# Reshaping a nanobody against a nucleotidyl transferase domain protein

The nanobody covered a mixed surface on its target, a polymerase nucleotidyl transferase domain-containing protein. A helix presented neighboring tyrosine and phenylalanine rings, with an arginine toward one end and glutamates toward the other. A strand and nearby loops added small hydrophobic side chains and several acidic ones. All structures and outcomes here came from prediction, and none was measured.

Target sequence: MAPAVAERAVELERLCRLHRVQRLDLFGSAATGAYRADESDLDFLVEFKPTDILGARADSYFGLLEALEELFGHPVDLVVESAIDNPYFRESVEESRTPLYAA

Starting nanobody: QLQLVESGGGLVQAGGSMRLSCAASGTGRISTMGWHRQAPGKQRELVARIGESVAYYDDSVKGRFTISRDNTKNTVYLQMNSLKVEDTAVYYCAARVYYEVGGSVYFADYWGQGTQVTVSS

Predicted structure:
């Protein structure tokens, strides 16, 4: 796991609570240690707590995306686990996913 | 459906500047916008990308190009300064869109038709 992400564990927990995150994982190069700050996004895999409130899922997604970009000062790829429809991408994510937060 | 329309391309002398615009219209909420380019005989390559506010740049354009996004207009801009002959390409706008359908979340990628940028020596 890239040190820049590990150093922010407390703030990540706060953001996950604020945005009603059920689970947040790191994946890709930042998770495997192949991360190069000048070449890569930070890749996060997210699952949000269920909600019946119209618009709440979008608010959580975009709110978290903005907050993560602000926290790290770096582009973020925020992938919703339930929205993955490519089985090869899903397999790739599973190979590198590293837990950051669980509610 | 989302439609992306690029504008601002054309002919410019080396060392000059040019600004590209890409307006998005349609449904869905855009999570990421960006610019790619394709020179003759080359593969399409990423030039710059911007999420909510933080940008990424290809090394070949860092310090010369600036991407910005106006979310109220669903428009992304590429300010290109200190242009070089090797920047000559068709520039394509791209966007990733968030959808909710029946309580499920989906993402889709969209591309514009491209705008020609020609840098003359």
């Amino acid at each position: 796991m890239a040190p820049a992400v590990a150093e922010r564990a407390v703030e990540l927990e706060r953001l996950c609570r604020l945005h009603r995150v059920q689970r947040l994982d790191l994946f890709g190069s930042a998770a495997t240690g192949a991360y190069r700050a000048d070449e890569s996004d930070l890749d996060f895999l997210v699952e949000f707590k269920p909600t019946d409130i119209l618009g709440a899922r979008a608010d959580s997604y975009f709110g978290l995306l903005e907050a993560l970009e602000e926290l790290f000062g770096h582009p973020v790829d925020l992938v919703v686990e339930s929205a993955i429809d490519n089985p090869y991408f899903r397999e790739s994510v599973e190979e590198s996913r590293t837990p950051l937060y669980a509610a | 459906q989302l439609q992306l329309v690029e504008s601002g391309g054309g002919l410019v002398q080396a060392g000059g500047s040019m600004r590209l615009s890409c307006a998005a219209s349609g449904t869905g909420r855009i999570s990421t916008m960006g610019w790619h380019r394709q020179a003759p005989g080359k593969q399409r390559e990423l030039v710059a990308r911007i999420g909510e506010s933080v940008a990424y740049y290809d090394d070949s354009v860092k310090g010369r190009f600036t991407i910005s996004r106006d979310n109220t207009k669903n428009t992304v801009y590429l300010q290109m300064n200190s242009l070089k002959v090797e920047d000559t390409a068709v520039y394509y706008c791209a966007a990733r869109v968030y959808y909710e359908v029946g309580g499920s979340v989906y993402f889709a990628d969209y591309w514009g038709q491209g705008t020609q940028v020609t840098v003359s020596s």

Residues are numbered sequentially along each chain, without an antibody numbering scheme. Every mutation was made in the nanobody, and each design was built on and compared with the running best, initially the starting sequence.

## Arg29Tyr and Tyr106Arg

Pairing Arg29Tyr in CDR1 with Tyr106Arg in CDR3 gave a design far inferior by the score. Arg29 had rested against target Phe62, while Tyr106 had only grazed target Ala83. With ring and positive charge exchanged, the nanobody could not be placed reliably, and neither mutation could be blamed alone.

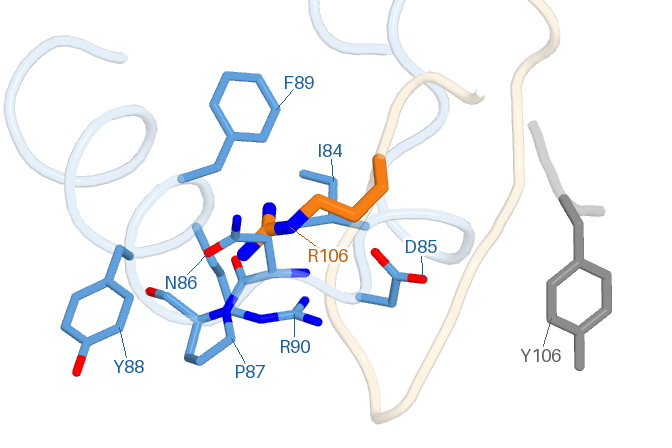
Tyr106Arg is overlaid on the earlier pose near target Ile84 to Arg90, with the old side chain gray, the new one orange and target residues blue. These views use one predicted model apiece and draw its polar contacts as dashes; some don't hold up in repeat predictions, and the text doesn't count them.

## Ile30Val and Arg96Asn

The predicted effect of Ile30Val with Arg96Asn was strongly negative. Ile30 in CDR1 had hardly reached target Phe62, but Arg96 in CDR3 had formed a salt bridge with Asp77 on the target's strand. Short, neutral asparagine cannot replace that charge pair, which may explain why no dependable complex emerged.

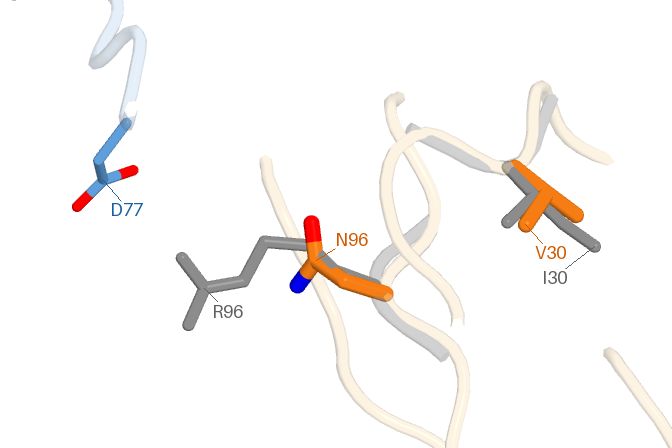
Arg96Asn and Ile30Val are superimposed on the earlier pose, with target Asp77.

## Arg29Gln and Tyr56Phe

Arg29Gln and Tyr56Phe together were far inferior by the score. Arg29 had contacted target Phe62, and Tyr56 in CDR2 had lain against target loop residues Glu39 and Pro75. The changes looked mild, chiefly removing a charge and a hydroxyl, yet left the binding mode uncertain.

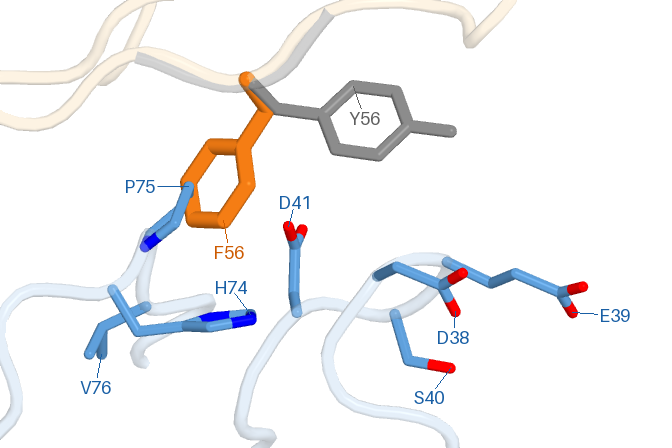
Tyr56Phe is laid onto the earlier pose near target Glu39, Ser40, Asp41 and Pro75.

## Thr32Tyr

Thr32Tyr in CDR1 had a positive predicted effect and became the running best. Threonine had made no consistent target contact. Tyrosine reached target Leu65 and hydrogen bonded to the backbone of target Val76 and Leu78. Its length probably let it span a gap, offering a ring to the helix and a hydroxyl to the strand. Elsewhere, nanobody Ser31 gained contact with target Tyr61, and nanobody Val54 gained a backbone hydrogen bond to target Glu69.

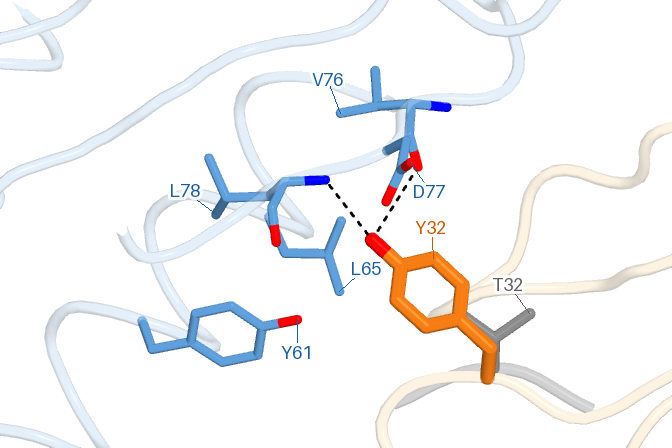
Thr32Tyr is shown with target Tyr61, Leu65, Val76, Asp77 and Leu78.

## Gly103Asp and Tyr106Asp

Adding Gly103Asp and Tyr106Asp to CDR3 had a large negative predicted effect. Gly103 had made a backbone hydrogen bond to target Arg57, and Tyr106 had brushed target Ala83. Although an acid near arginine might seem attractive, no credible complex resulted. The loop may have needed glycine's flexibility, or tolerated the added charges poorly.

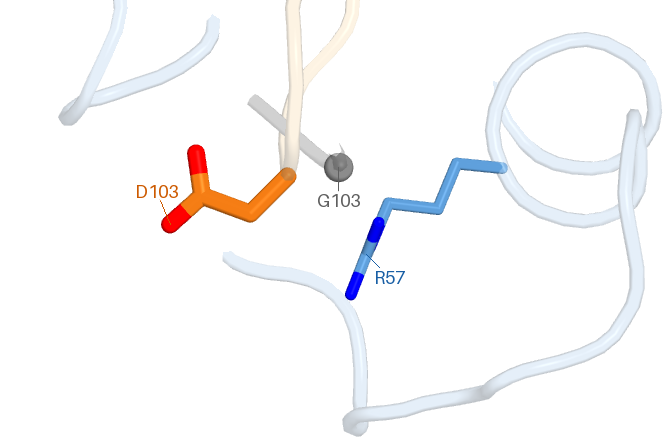
Gly103Asp appears beside target Arg57.

## Ser31Asn

By the score, Ser31Asn in CDR1 was inferior. Serine had sat against target Tyr61 and Phe62, whereas asparagine made a hydrogen bond to Tyr61 instead. Nanobody Tyr32 also lost its contacts with target Leu65, Val76 and Leu78. A larger polar group may have suited the two rings poorly, its new bond too little to repay the lost contacts.

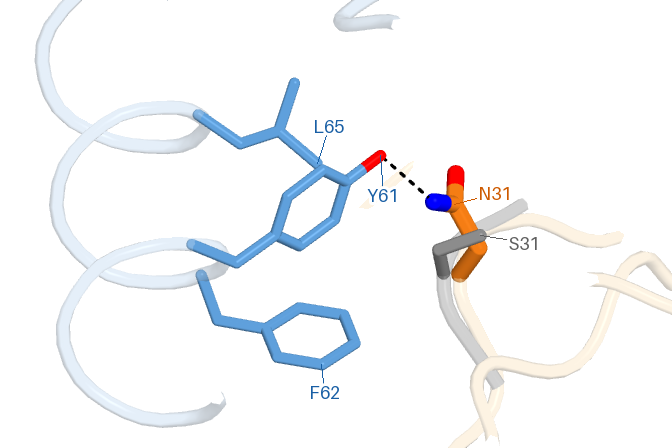
Ser31Asn is drawn with target Tyr61, Phe62 and Leu65.

## Ser31Arg and Ser53Glu

The design combining Ser31Arg and Ser53Glu proved far inferior by the score. Ser31 had touched the target's aromatic pair, and Ser53 in CDR2 had made a backbone hydrogen bond to target Glu69. Arginine might have crowded the rings, or glutamate might have repelled Glu69, but there was no trustworthy structure to check either idea.

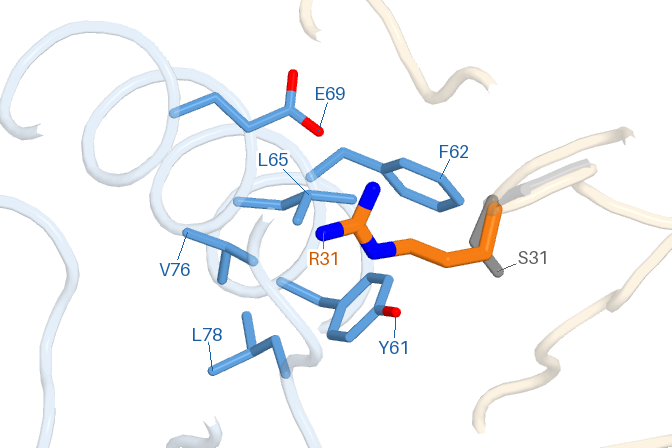
Ser31Arg is overlaid on the earlier pose near target Tyr61, Phe62, Leu65 and Glu69.

## Ser31Val and Tyr106His

The design combining Ser31Val and Tyr106His proved superior by the score, and both mutations joined Tyr32 in the running best. Val31 kept the contacts with target Tyr61 and Phe62, while His106, like the tyrosine before it, only skimmed target Ala83. A compact hydrophobic side chain plausibly suited the rings, although neither mutation was tested alone. Nanobody Tyr32 lost its packing and both hydrogen bonds here too, so the contacts did not fully explain the gain.

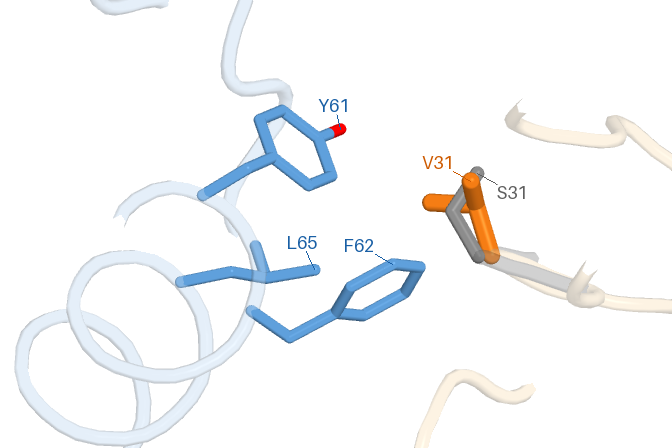
Ser31Val is shown beside target Tyr61, Phe62 and Leu65.

## Tyr56His and Tyr98His

For Tyr56His with Tyr98His, the predicted effect was strongly negative. In the running best, Tyr56 lay against target Ser40 and Pro75. Tyr98 in CDR3 nestled among target Ala58, Tyr61 and Phe62 and hydrogen bonded to the Ala58 backbone. Histidine is smaller and more polar, and perhaps could not fill these roles, as no convincing placement remained.

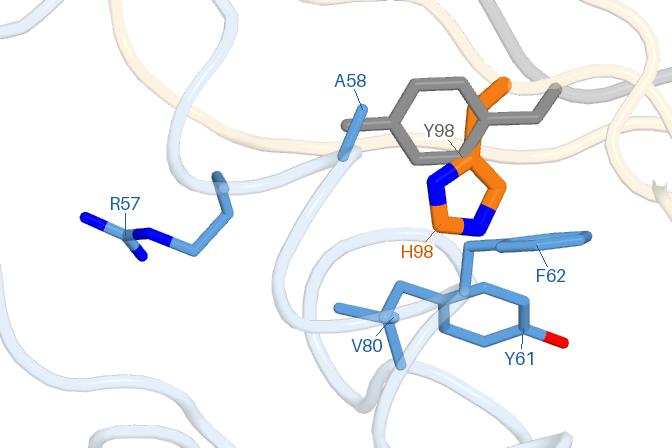
Tyr98His appears with target Arg57, Ala58, Tyr61, Phe62 and Val80.

## Arg49Ile and Tyr98Leu

Arg49Ile plus Tyr98Leu was far inferior by the score. Arg49 in CDR2 had formed a salt bridge with target Asp41, which isoleucine cannot make. Leucine offered hydrophobic bulk but lacked the ring and hydroxyl that Tyr98 had presented to the target helix. Either loss could have left the complex so poorly defined.

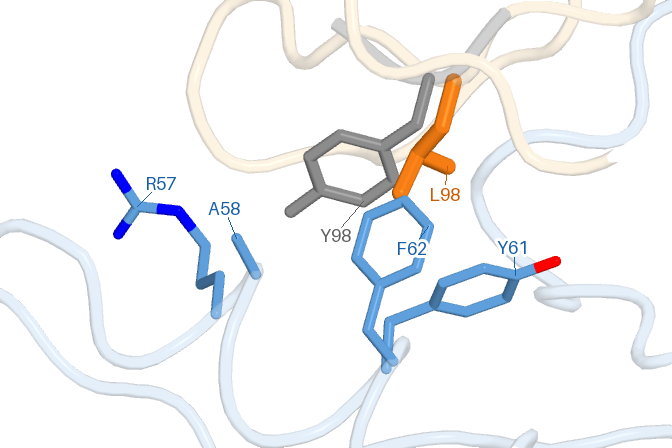
Tyr98Leu is superimposed on the earlier pose beside target Arg57, Ala58, Tyr61 and Phe62.

## Tyr98Gly and Gly103Ala

Tyr98Gly and Gly103Ala, both in CDR3, had a large negative predicted effect. The first removed the entire side chain that had met target Ala58, Tyr61 and Phe62. The second added a methyl group where the backbone had bonded to target Arg57. Lost packing or an altered loop shape may explain the lack of a reliable binding mode.

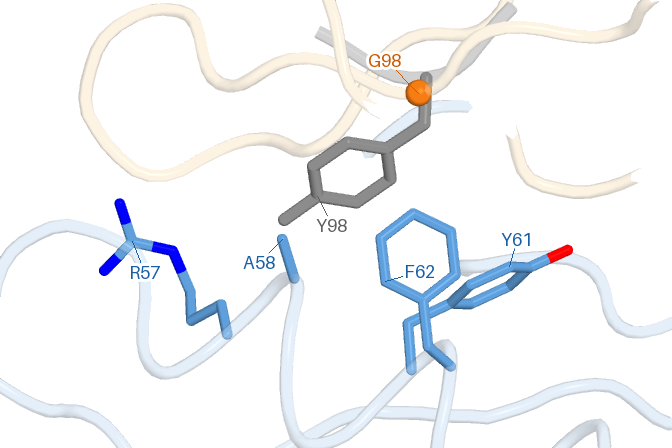
Tyr98Gly is drawn with target Arg57, Ala58, Tyr61 and Phe62.

## Arg29Phe

On its own, Arg29Phe was inferior by the score. Both side chains leaned on target Phe62, so the contacts did not account for the difference. Arginine can lay its charged group over an aromatic ring while staying comfortable in water, which may have served this CDR1 position better than a second ring.

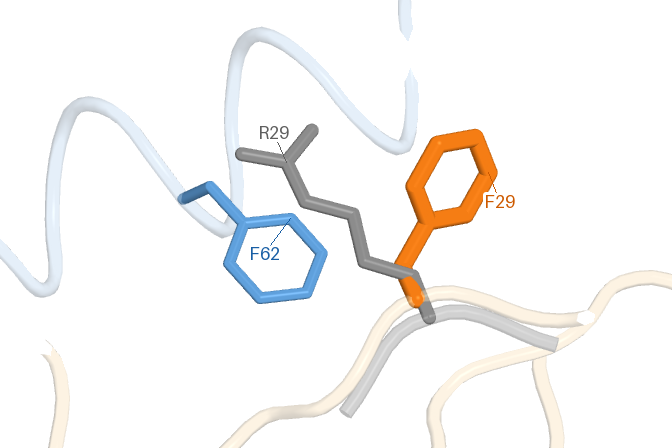
Arg29Phe is shown next to target Phe62.

## Arg49Phe and Tyr98Ile

With Arg49Phe and Tyr98Ile, the predicted effect was strongly negative. Phenylalanine had no charge to pair with target Asp41, and branched isoleucine had no hydroxyl to offer the backbone of target Ala58. The nanobody's position became uncertain, suggesting that hydrophobic bulk was a poor substitute at one or both sites.

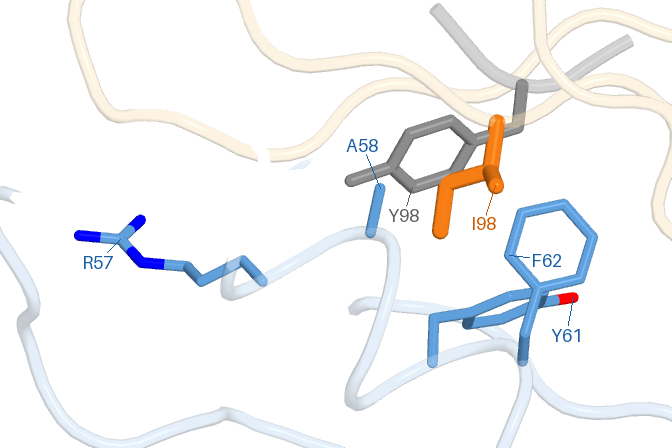
Tyr98Ile appears among target Arg57, Ala58, Tyr61 and Phe62.

## Tyr56Leu and Phe107Leu

Introducing Tyr56Leu and Phe107Leu made the design inferior by the score. Leu56 held on to target Pro75 but lost Ser40. In CDR3, Phe107 had spanned target Tyr61, Val80 and Ala83, whereas Leu107 reached only Tyr61. Nanobody Val105 picked up contact with target Val80, but the smaller side chains apparently covered the surface less well.

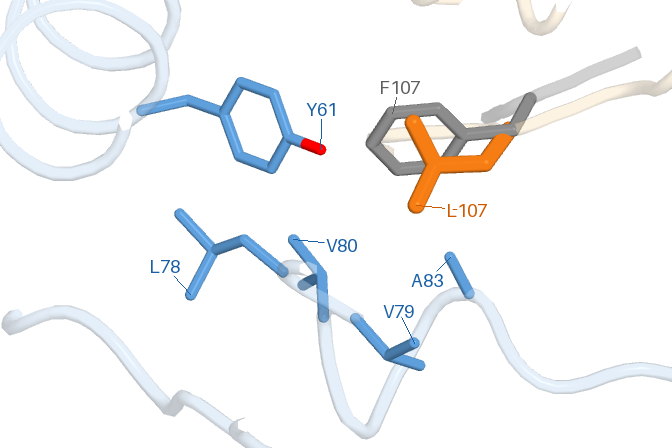
Phe107Leu is shown with target Tyr61, Leu78, Val79, Val80 and Ala83.

## Val31Ser and Tyr56Lys

The predicted effect of Val31Ser with Tyr56Lys was roughly neutral, and the running best stayed as it was. Ser31 still met target Tyr61 and Phe62, and nanobody Tyr32 recovered its contacts with target Leu65, Val76 and Leu78. Lys56 gave up target Ser40, kept Pro75 and added a salt bridge to Asp41. The extra bonds brought no net gain, perhaps because they only offset the loss of valine and the tyrosine ring.

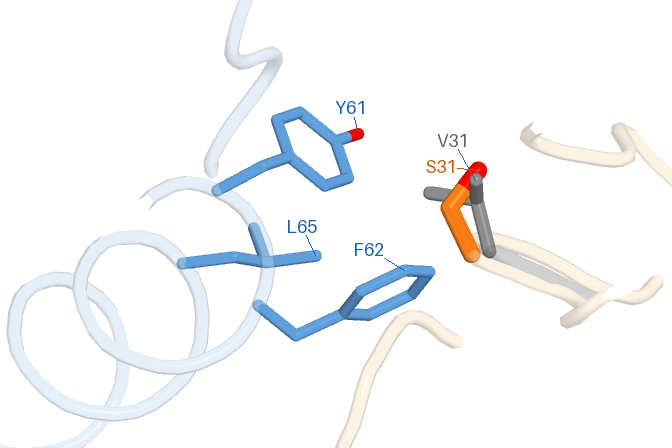
Val31Ser is drawn beside target Tyr61, Phe62 and Leu65.

## Ile30Glu

Ile30Glu alone was far inferior by the score. Ile30 had made only glancing contact with target Phe62, so the interface did not explain why the complex could no longer be modelled with confidence. Isoleucine may have supported CDR1 from within, a role ill suited to a charged side chain.

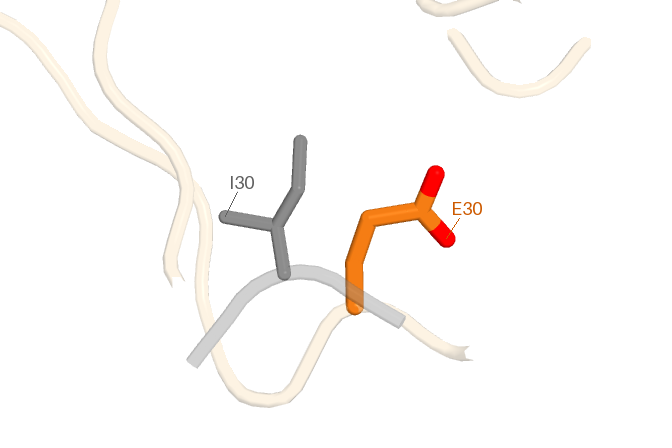
Ile30Glu is shown with no target residue near enough to draw.

## Tyr32Asp and Arg49His

Together, Tyr32Asp and Arg49His had a large negative predicted effect. Tyr32 had no persistent target contact in the running best, while Arg49 paired with target Asp41. Adding an acid and replacing arginine with a shorter, mostly neutral residue probably matched this acidic region badly, and no reliable placement was found.

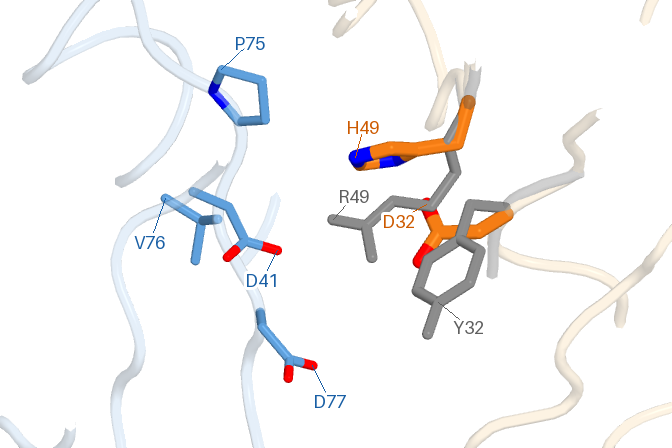
Arg49His and Tyr32Asp are overlaid on the earlier pose near target Asp41, Pro75, Val76 and Asp77.

## Glu100Phe

Glu100Phe in CDR3 was far inferior by the score. Glutamate had both lain along target Arg57 and formed a salt bridge with it. Phenylalanine can stack on arginine in principle, but here it yielded no well-defined complex, suggesting that the charge pairing mattered.

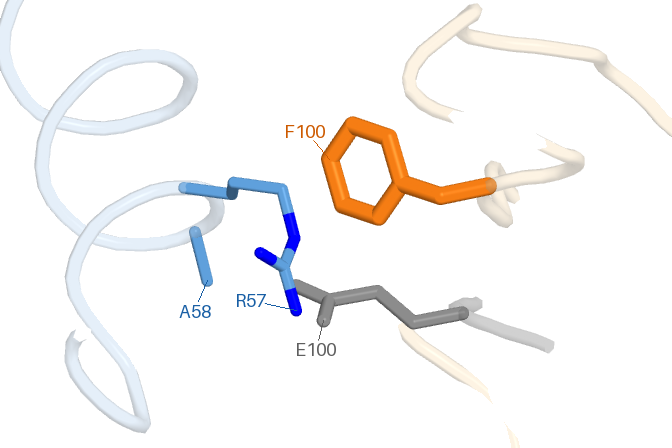
Glu100Phe is laid onto the earlier pose beside target Arg57 and Ala58.

## The final design

The best design overall carried Ser31Val, Thr32Tyr and Tyr106His. It was far superior to the start by the score, and its interface was predicted with confidence.

Final nanobody: QLQLVESGGGLVQAGGSMRLSCAASGTGRIVYMGWHRQAPGKQRELVARIGESVAYYDDSVKGRFTISRDNTKNTVYLQMNSLKVEDTAVYYCAARVYYEVGGSVHFADYWGQGTQVTVSS

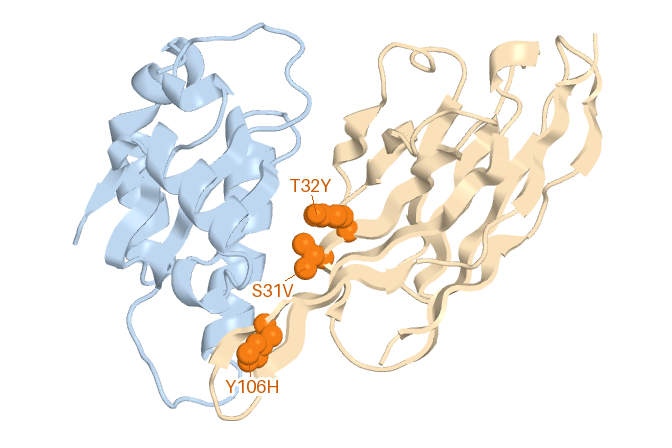
The whole final complex shows the target in pale blue and the nanobody in pale orange, with side chains that differ from the start as orange spheres.

## What this target wants from a binder

The predictions favored close packing around target Tyr61 and Phe62. Nanobody Tyr98 met both rings and bonded to the helix backbone, Phe107 extended the coverage to target Val80 and Ala83, and arginine at nanobody position 29 did better than phenylalanine. Position 31 suited a compact residue, valine or serine. Tyrosine at 32 was the only gain isolated by a single mutation, though its contacts did not persist in the final model.

Around that center, the predictions favored complementary charges: nanobody Arg49 against target Asp41, and nanobody Glu100 against target Arg57, which also met nanobody Gly103 and Val105. In CDR2, Val54 and Tyr56 covered target Pro75, and lysine at 56 was tolerated alongside Ser31.

The predictions argued against asparagine at nanobody position 31, an acid in place of Ile30 and a ring in place of Glu100. Every design that replaced Arg49, Arg96, Tyr98 or Gly103 also fared much worse, although each carried a second mutation, so the case for keeping any one of them remained an inference.